# Substitutions at the interface of an antibody Fv with HisIE

The starting design was an antibody Fv modelled against the histidine biosynthesis bifunctional protein HisIE.

Target sequence: MSNYELEEGKRLNLDFKKLRKVANCDTDVLPAVAQDAQTGEVLILGYVNALALDTARETGMATFWSTSRNELWIKGKTSGDFLKLEEVRVNCEQNSLLYLVTPAGKGACHTKESTGQARSGCYYRRLDADGSLSFVRPEPTE

Starting design: VH: QVQLVQSGAEVKKPGASVKVSCKAFGYTDLFTLIHWVRQAPGQGLEWVGWIFILDGSTRYAQKFQGRVTMTRDTSISTAYMELSRLRSDDTAVYYCARQVLDSHFTLSSWGQGTMVTVSS VL: DIQMTQSPSSVSASVGDRVTIACQASQYIEFLLNWYQQRPGKAPQLLIYKASSLESGVPSRFSGSGSGTDFTLTINSLQPEDFATYYCQQYASTRFTFGGGTKLEIK

Folding the sequences together gives this model.
Amino acid sequence: MSNYELEEGKRLNLDFKKLRKVANCDTDVLPAVAQDAQTGEVLILGYVNALALDTARETGMATFWSTSRNELWIKGKTSGDFLKLEEVRVNCEQNSLLYLVTPAGKGACHTKESTGQARSGCYYRRLDADGSLSFVRPEPTE
Amino acid sequence: QVQLVQSGAEVKKPGASVKVSCKAFGYTDLFTLIHWVRQAPGQGLEWVGWIFILDGSTRYAQKFQGRVTMTRDTSISTAYMELSRLRSDDTAVYYCARQVLDSHFTLSSWGQGTMVTVSS
Amino acid sequence: DIQMTQSPSSVSASVGDRVTIACQASQYIEFLLNWYQQRPGKAPQLLIYKASSLESGVPSRFSGSGSGTDFTLTINSLQPEDFATYYCQQYASTRFTFGGGTKLEIK
Repeated sequence: MSNYELEEGKRLNLDFKKLRKVANCDTDVLPAVAQDAQTGEVLILGYVNALALDTARETGMATFWSTSRNELWIKGKTSGDFLKLEEVRVNCEQNSLLYLVTPAGKGACHTKESTGQARSGCYYRRLDADGSLSFVRPEPTE
Repeated sequence: QVQLVQSGAEVKKPGASVKVSCKAFGYTDLFTLIHWVRQAPGQGLEWVGWIFILDGSTRYAQKFQGRVTMTRDTSISTAYMELSRLRSDDTAVYYCARQVLDSHFTLSSWGQGTMVTVSS
Repeated sequence: DIQMTQSPSSVSASVGDRVTIACQASQYIEFLLNWYQQRPGKAPQLLIYKASSLESGVPSRFSGSGSGTDFTLTINSLQPEDFATYYCQQYASTRFTFGGGTKLEIK
């Protein structure tokens, strides 16, 4: 499946092997969700190890660990759409994190709508009752 | 290739302050920590602290907290370290070193060092 | 603070020898360790990052190994230009700490 079909298509193709791949990286990680502190929108889910969390807290920037590249990942570093870290919350069992963030730019996702507008977060498609995907925000008619 | 060029040697009396500059040449990324590391004559490397170029936030080793101030001026690609209430045991070469906030957390580029001598 | 202990503090060896330098962290740091070489009168230079990855331009006679708390820098077939002091440095925190250094003297 092409990257375009994967990110923009209507066919469901979930990668249930993801957590096995995460478990095989060289460091211990836990999941971290980034949420817009003002709107409440969930923007992205990533993974963090101790270094990523320390970096995030020390620099004030939402920082993750790329389990595929085995390296630190600062969302939006290249585009200027980075996520300013306002607060870190911990779940009840202390095995996941919530980053409350303020986006510095237009969107937190690397993908764009057909108009070229950056998406605010990575959860821009819903799973419909028939098992296909549709866009949460309808495509423009033009 | 980023090159770091530091200000020249300083001779100070105890109780004075010194301010060392570190100018970056070449491509500079705001997602950069400039670290300061010192080395007393015949001794090992001692981490002083860092400044985050993007927003100016700082972190200092506990030993220097309250005596060190790090600043930067992004318009001229320059970071500064000021150490106050100097003592004779602050005599050292002070290095700046650049860390790009990517996967490696390495001090990939170092300045040439600035000798600071504190003597009465 | 994470303390880094290097041993030996100095070593004297001949050209062609294999030299091993040890570095121990006071707590678990995974693979988050760098090695630096400092030649007399010069700033330190990065040799190895992530405990075992060679920096670009570093000769293959240098190697790093270890994880957790115990790390080793090995120089195979020592050359005259390897006369220097070597430092390990942890980055499990943005608050870096260095080992005390190992001075390598060429006999």

All structures and outcomes here were computed rather than measured, so effects on binding are at best reasonable guesses. Binder residues carry H: or L: for the heavy or light chain, and target residues have no prefix. Numbering is sequential along each chain.

The heavy chain covered a largely hydrophobic patch of M61, I74 and F82 with H:F31, H:F52, H:L54 and H:L101. Salt bridges joined H:D29 to K77 and H:R59 to E58. The target's helical L51 was shared by H:F105, L:L32 and L:Y91, while CDR-L1 lay along the loop from D26 to D28 and L:T94 reached D54.

## H:W50Y

In CDR-H2, H:W50 rested against the helical residue E58. With tyrosine in its place, the design ranked worse than the start, which remained the reference. The variant could not be placed reliably, but the smaller ring may have covered E58 less well than the indole.

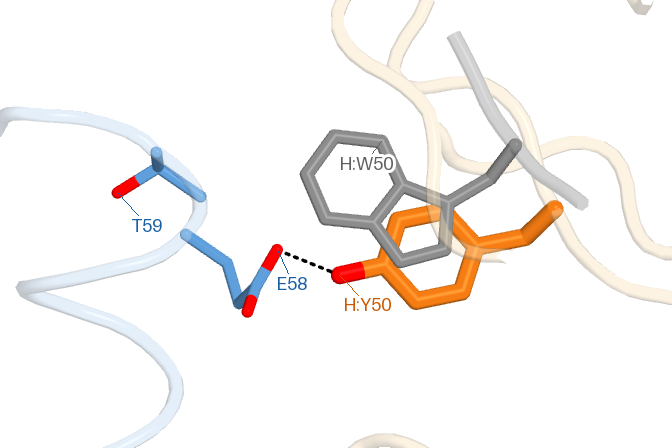
H:W50Y beside E58 and T59, with the old side chain in gray, the new one in orange and target residues in blue. Throughout, dashed lines are the polar contacts of just the one model drawn; a bond that most other predictions lack is treated as absent in the text.

## H:S103G

This substitution removed the side chain of a CDR-H3 serine that only grazed E71 and L72. Predicted affinity increased, and the design became the reference.

H:G103 formed a backbone-to-backbone hydrogen bond with L72. Elsewhere, H:L101 gained contact with T59 and H:F31 lost I74. Glycine's small size and flexibility probably let the loop come close enough to pair with the target strand.

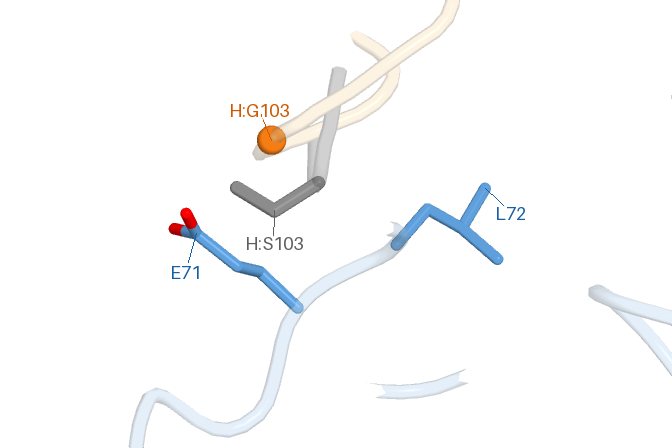
H:S103G next to target residues E71 and L72.

## L:T94F

Phenylalanine replaced L:T94 of CDR-L3, which touched T55 and hydrogen-bonded to D54 through both backbone and side chain. The design came out far behind the reference in the prediction. Its binding mode was uncertain, though a large, rigid ring may have been hard to accommodate so close to the helix.

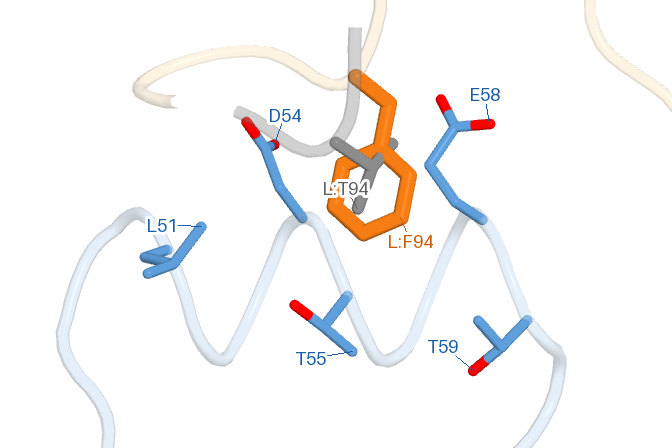
L:T94F with target residues L51, D54, T55, E58 and T59.

## H:L101H

H:L101, a CDR-H3 residue lying against T59 and I74, was changed to histidine. The substitution was computed to be strongly unfavorable and was dropped. No dependable structure emerged. A polar imidazole is costly to strip of water, which could make it a poor partner for I74.

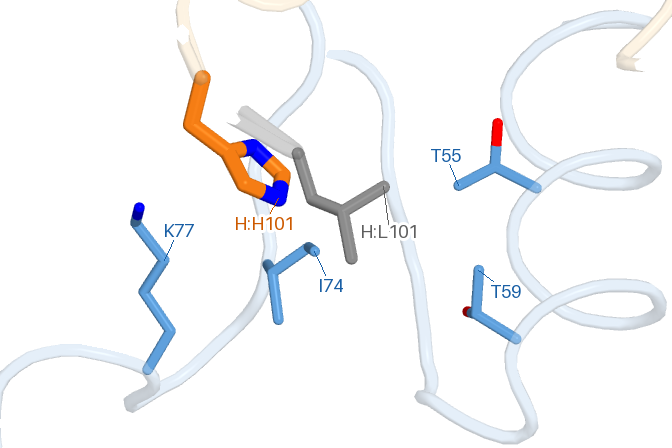
H:L101H laid onto the earlier design's pose, near T55, T59, I74 and K77.

## L:E30Q

In CDR-L1, L:E30 touched T27 and hydrogen-bonded to it and to the backbone of D28, while sitting near the negative charge of D28. Exchanging it for glutamine decreased predicted affinity sharply, so glutamate stayed.

The variant's contacts could not be assigned. Removing a repulsion would ordinarily seem helpful, and the old contacts did not clearly explain the loss. The carboxylate may have been the better hydrogen-bond acceptor for this loop.

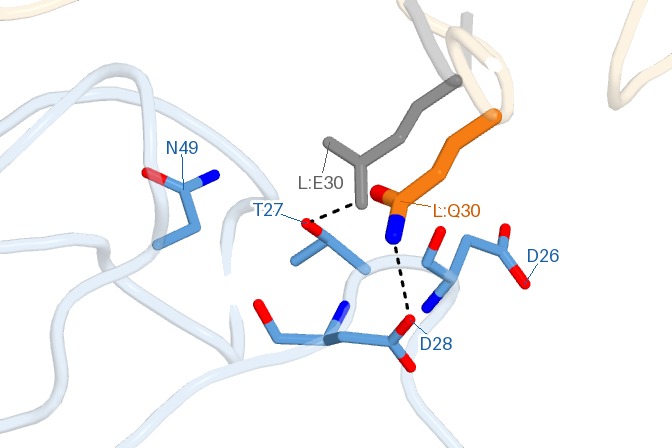
L:E30Q beside target residues D26, T27, D28 and N49.

## H:R59H

Histidine was substituted for H:R59 of CDR-H2, which lay along E58, formed a salt bridge with it and hydrogen-bonded to its backbone. This design ranked far worse than the reference and had no well-defined placement. Shorter and mostly neutral, histidine probably supplied neither the reach nor the charge of arginine.

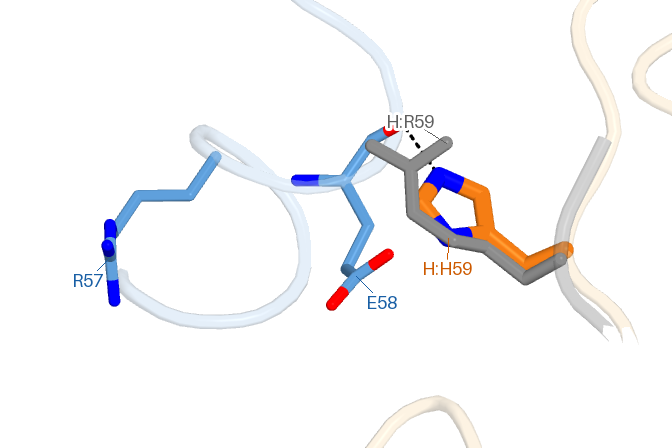
H:R59H facing target residues R57 and E58.

## H:G103D

H:G103, whose backbone paired with that of L72, was changed to aspartate. The substitution was expected to hurt binding, and glycine was retained. The modelled complex was unreliable, but a side chain may have hindered the approach to the strand, as serine seemingly had. A negative charge near E71 could have added to the cost.

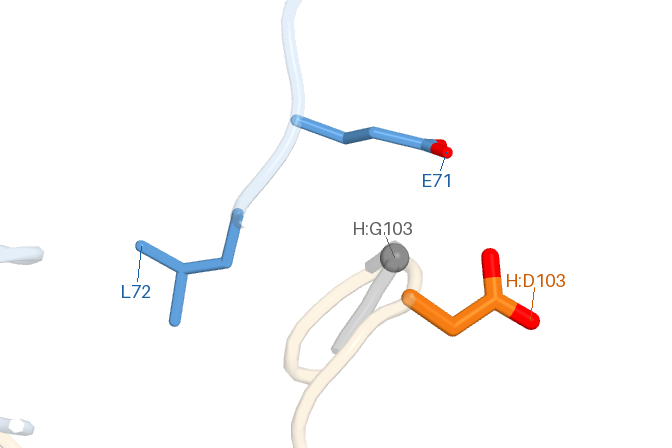
H:G103D next to target residues E71 and L72.

## L:F31H

The ring of L:F31 in CDR-L1 leaned on D26, T27 and W65. With histidine there, the design fell far behind the reference in the prediction. No trustworthy contacts were available to show why. A smaller, more polar ring plausibly made a poorer cover for the loop and the neighboring tryptophan.

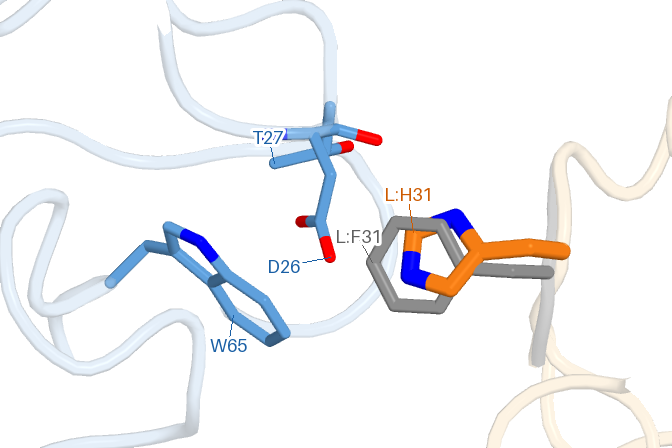
L:F31H among target residues D26, T27 and W65.

## L:Y91V

Valine replaced L:Y91, the CDR-L3 residue in contact with L51. Predicted affinity decreased greatly, and the reference stood. The variant's position on the target was unresolved, but valine was probably too short to fill the space that the tyrosine ring had occupied beside L51.

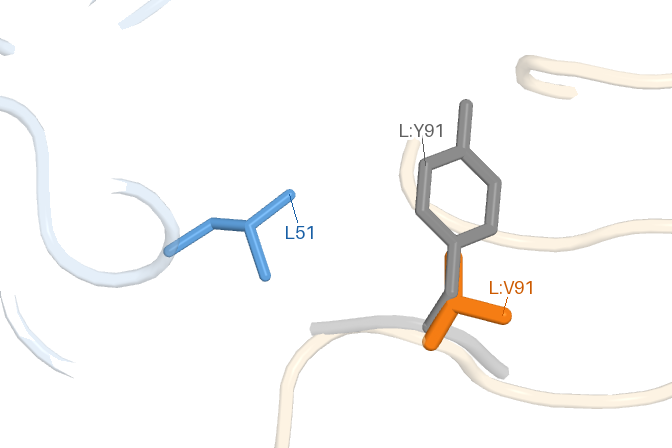
L:Y91V laid onto the earlier design's pose, beside target residue L51.

## L:L32F

L:L32 of CDR-L1, which also touched L51, was changed to phenylalanine. The design came out ahead in the prediction and became the reference, now carrying H:S103G + L:L32F.

The ring kept L51 and also reached W65, which L:F31 no longer touched. L:E30 lost its packing against T27, while H:F31 regained I74 and H:L54 picked up M61. Fuller hydrophobic coverage around L51 was a likely reason for the gain, although the more distant shifts may have contributed.

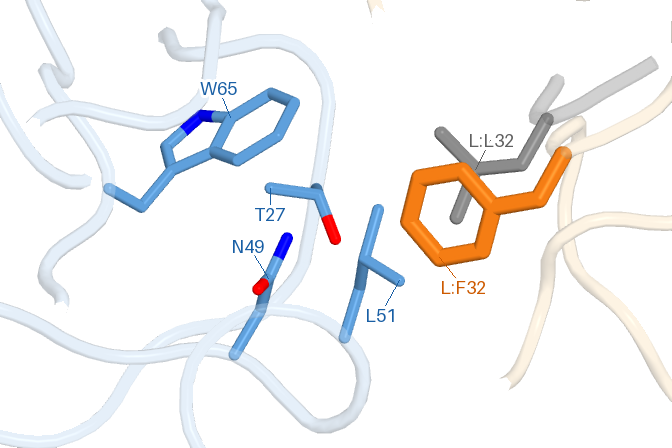
L:L32F with target residues T27, N49, L51 and W65.

## H:F31Y

This substitution added a hydroxyl to H:F31 of CDR-H1, which nestled among M61, I74, K77 and F82. Predicted affinity was essentially unchanged, and the reference kept phenylalanine. Tyrosine held M61, K77 and F82 but lost I74. The shared ring seemed to do the useful work, with no net benefit from the hydroxyl.

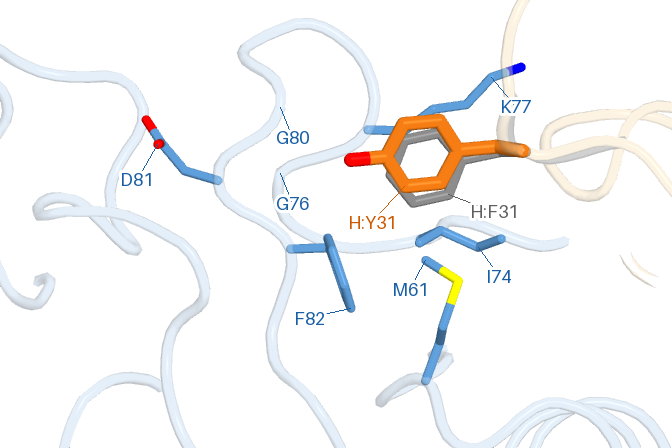
H:F31Y amid target residues including M61, I74, K77 and F82.

## H:F31D

The same phenylalanine, with its contacts to M61, I74, K77 and F82, was next replaced by aspartate. The change was computed to be unfavorable and was not kept.

H:D31 touched only K77. In addition, H:L54 lost M61, and H:D102 lost its salt bridge with K77. Placing another acid near the lysine apparently could not make up for uncovering the hydrophobic patch.

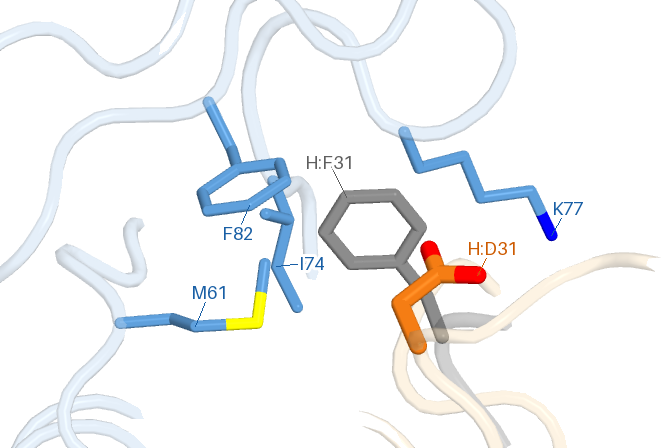
H:F31D with target residues M61, I74, K77 and F82.

## H:F105P

Proline replaced H:F105 of CDR-H3, which spanned L51 and T55 on the helix and L72 on the strand. The design ranked far better and took over as the reference, with H:S103G + L:L32F + H:F105P.

H:P105 kept L51 and L72 but gave up T55, and its neighbor H:H104 settled against E71. These modest changes hardly explained so large a gain. Proline restricts the backbone, so it may have held the loop in a shape suited to the strand while still offering a nonpolar surface to both leucines.

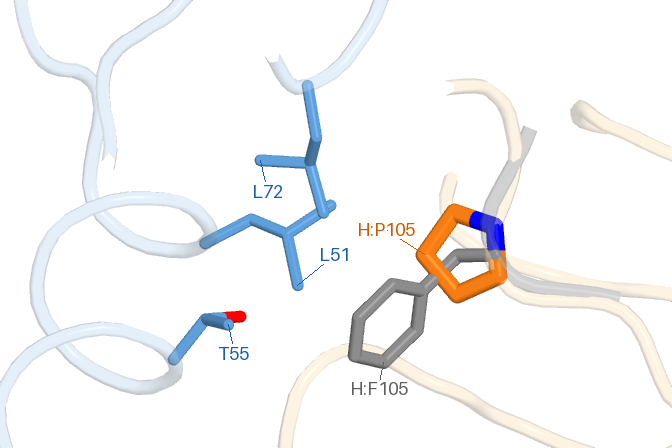
H:F105P beside target residues L51, T55 and L72.

## H:P105A

H:P105, in contact with L51 and L72, was changed to alanine. Predicted affinity decreased, so proline was carried forward. Alanine only brushed L72 and missed L51, and H:H104 no longer rested against E71. Relief from phenylalanine's bulk was therefore unlikely to be the whole benefit of proline, whose ring probably contributed both packing and rigidity.

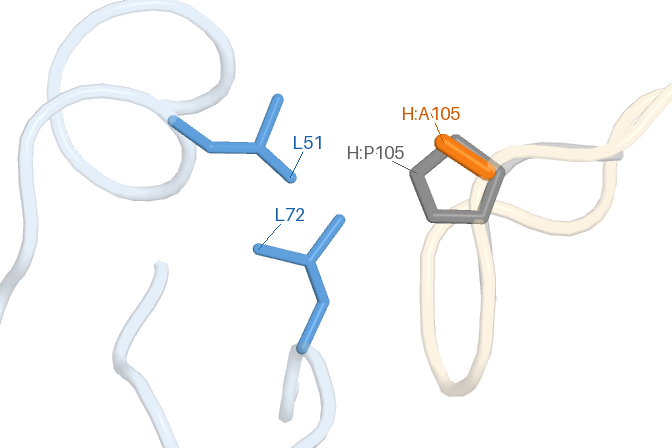
H:P105A beside target residues L51 and L72.

## L:T94L

In the current reference, L:T94 kept its backbone hydrogen bond to D54, while its side chain touched and hydrogen-bonded to E58. A design with leucine there ranked about level, and threonine stayed.

Leucine preserved the bond to D54 and traded the E58 interactions for contact with T55. The hydroxyl thus appeared dispensable. Phenylalanine had more likely suffered from its size or shape, although it was tested in an earlier reference.

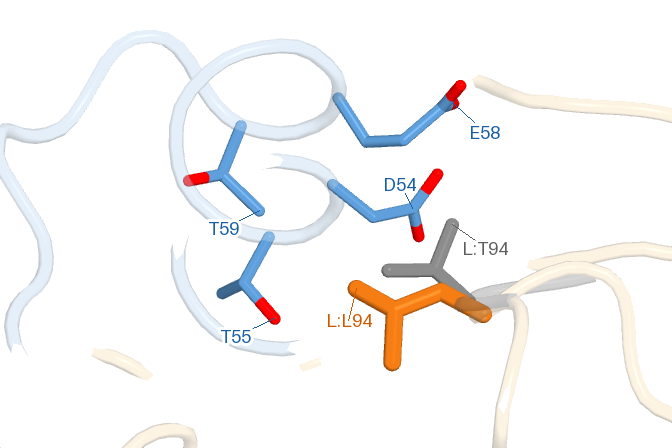
L:T94L with target residues D54, T55, E58 and T59.

## H:L101F

Phenylalanine was substituted for H:L101, which still lay against T59 and I74. The design came out behind the reference in the prediction.

The ring kept both contacts and added T55 and M61, and L:F32 recovered a contact with W65 that had lapsed in the reference. These additions did not explain the outcome. Taken with the histidine result, it suggested that a flexible aliphatic side chain fitted this site better than a flat ring.

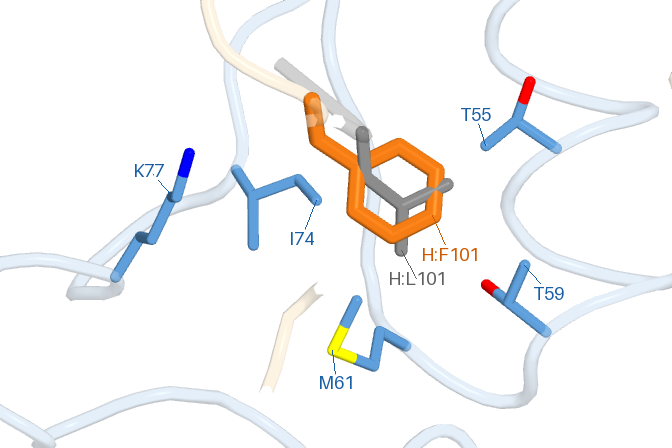
H:L101F among target residues T55, T59, M61, I74 and K77.

## H:D102T

H:D102 of CDR-H3 touched W73 and K77 and formed a salt bridge with the lysine. Its replacement by threonine was computed to be roughly neutral, leaving the reference in place. H:T102 contacted I74 and K77 and hydrogen-bonded to K77, which plausibly offset the loss of the charge pair.

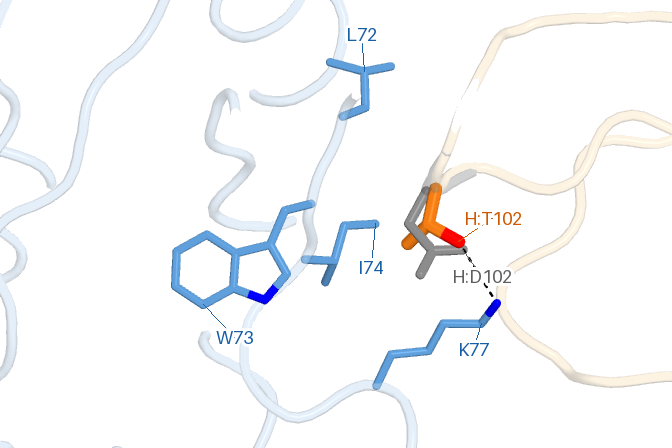
H:D102T near target residues L72, W73, I74 and K77.

## H:S103G + H:F105P + L:L32F

The best design of the series combined these substitutions. It ranked far better than the start, and its interface was predicted with confidence.

Final design: VH: QVQLVQSGAEVKKPGASVKVSCKAFGYTDLFTLIHWVRQAPGQGLEWVGWIFILDGSTRYAQKFQGRVTMTRDTSISTAYMELSRLRSDDTAVYYCARQVLDGHPTLSSWGQGTMVTVSS VL: DIQMTQSPSSVSASVGDRVTIACQASQYIEFFLNWYQQRPGKAPQLLIYKASSLESGVPSRFSGSGSGTDFTLTINSLQPEDFATYYCQQYASTRFTFGGGTKLEIK

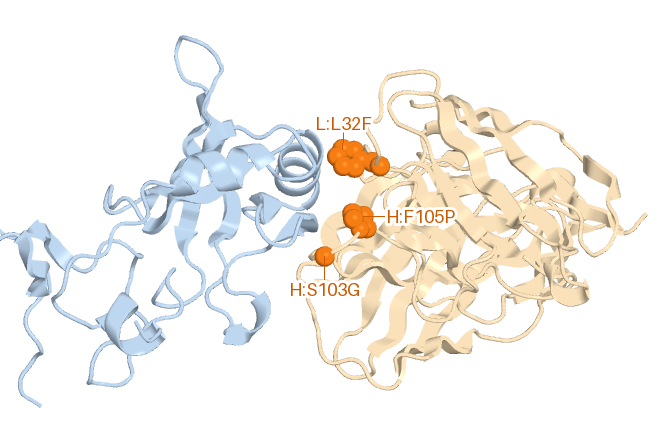
The whole final complex, with the target in pale blue, the binder in pale orange and side chains that differ from the start as orange spheres.

## What the predictions favored against HisIE

Along the strand at E71 and L72, the predictions favored a close-fitting CDR-H3. Glycine at H:103 allowed backbone pairing, and proline at H:105 gave the largest gain. Around L51 they favored aromatic side chains at L:32 and L:91. The patch of M61, I74 and F82 was best served by an aromatic ring at H:31 and leucine at H:101. H:F52 and H:L54 also covered it but were never varied.

At E58, the preferred partners were arginine at H:59 and tryptophan at H:50. The loop around D26 and T27 was best matched by glutamate at L:30 and phenylalanine at L:31. The final model also held salt bridges from H:D29 to K77, L:K50 to D26 and L:R95 to E58, all untested. There was some latitude for tyrosine at H:31, leucine at L:94 and threonine at H:102.

The predictions argued against histidine at H:59, H:101 or L:31, aspartate at H:31 or H:103, and neutralizing L:E30 to glutamine. They also disfavored shrinking H:W50, L:Y91 or H:P105, and placing phenylalanine at L:94 or H:101. Side-chain fit and loop shape appeared to matter more than how much of the target a residue touched.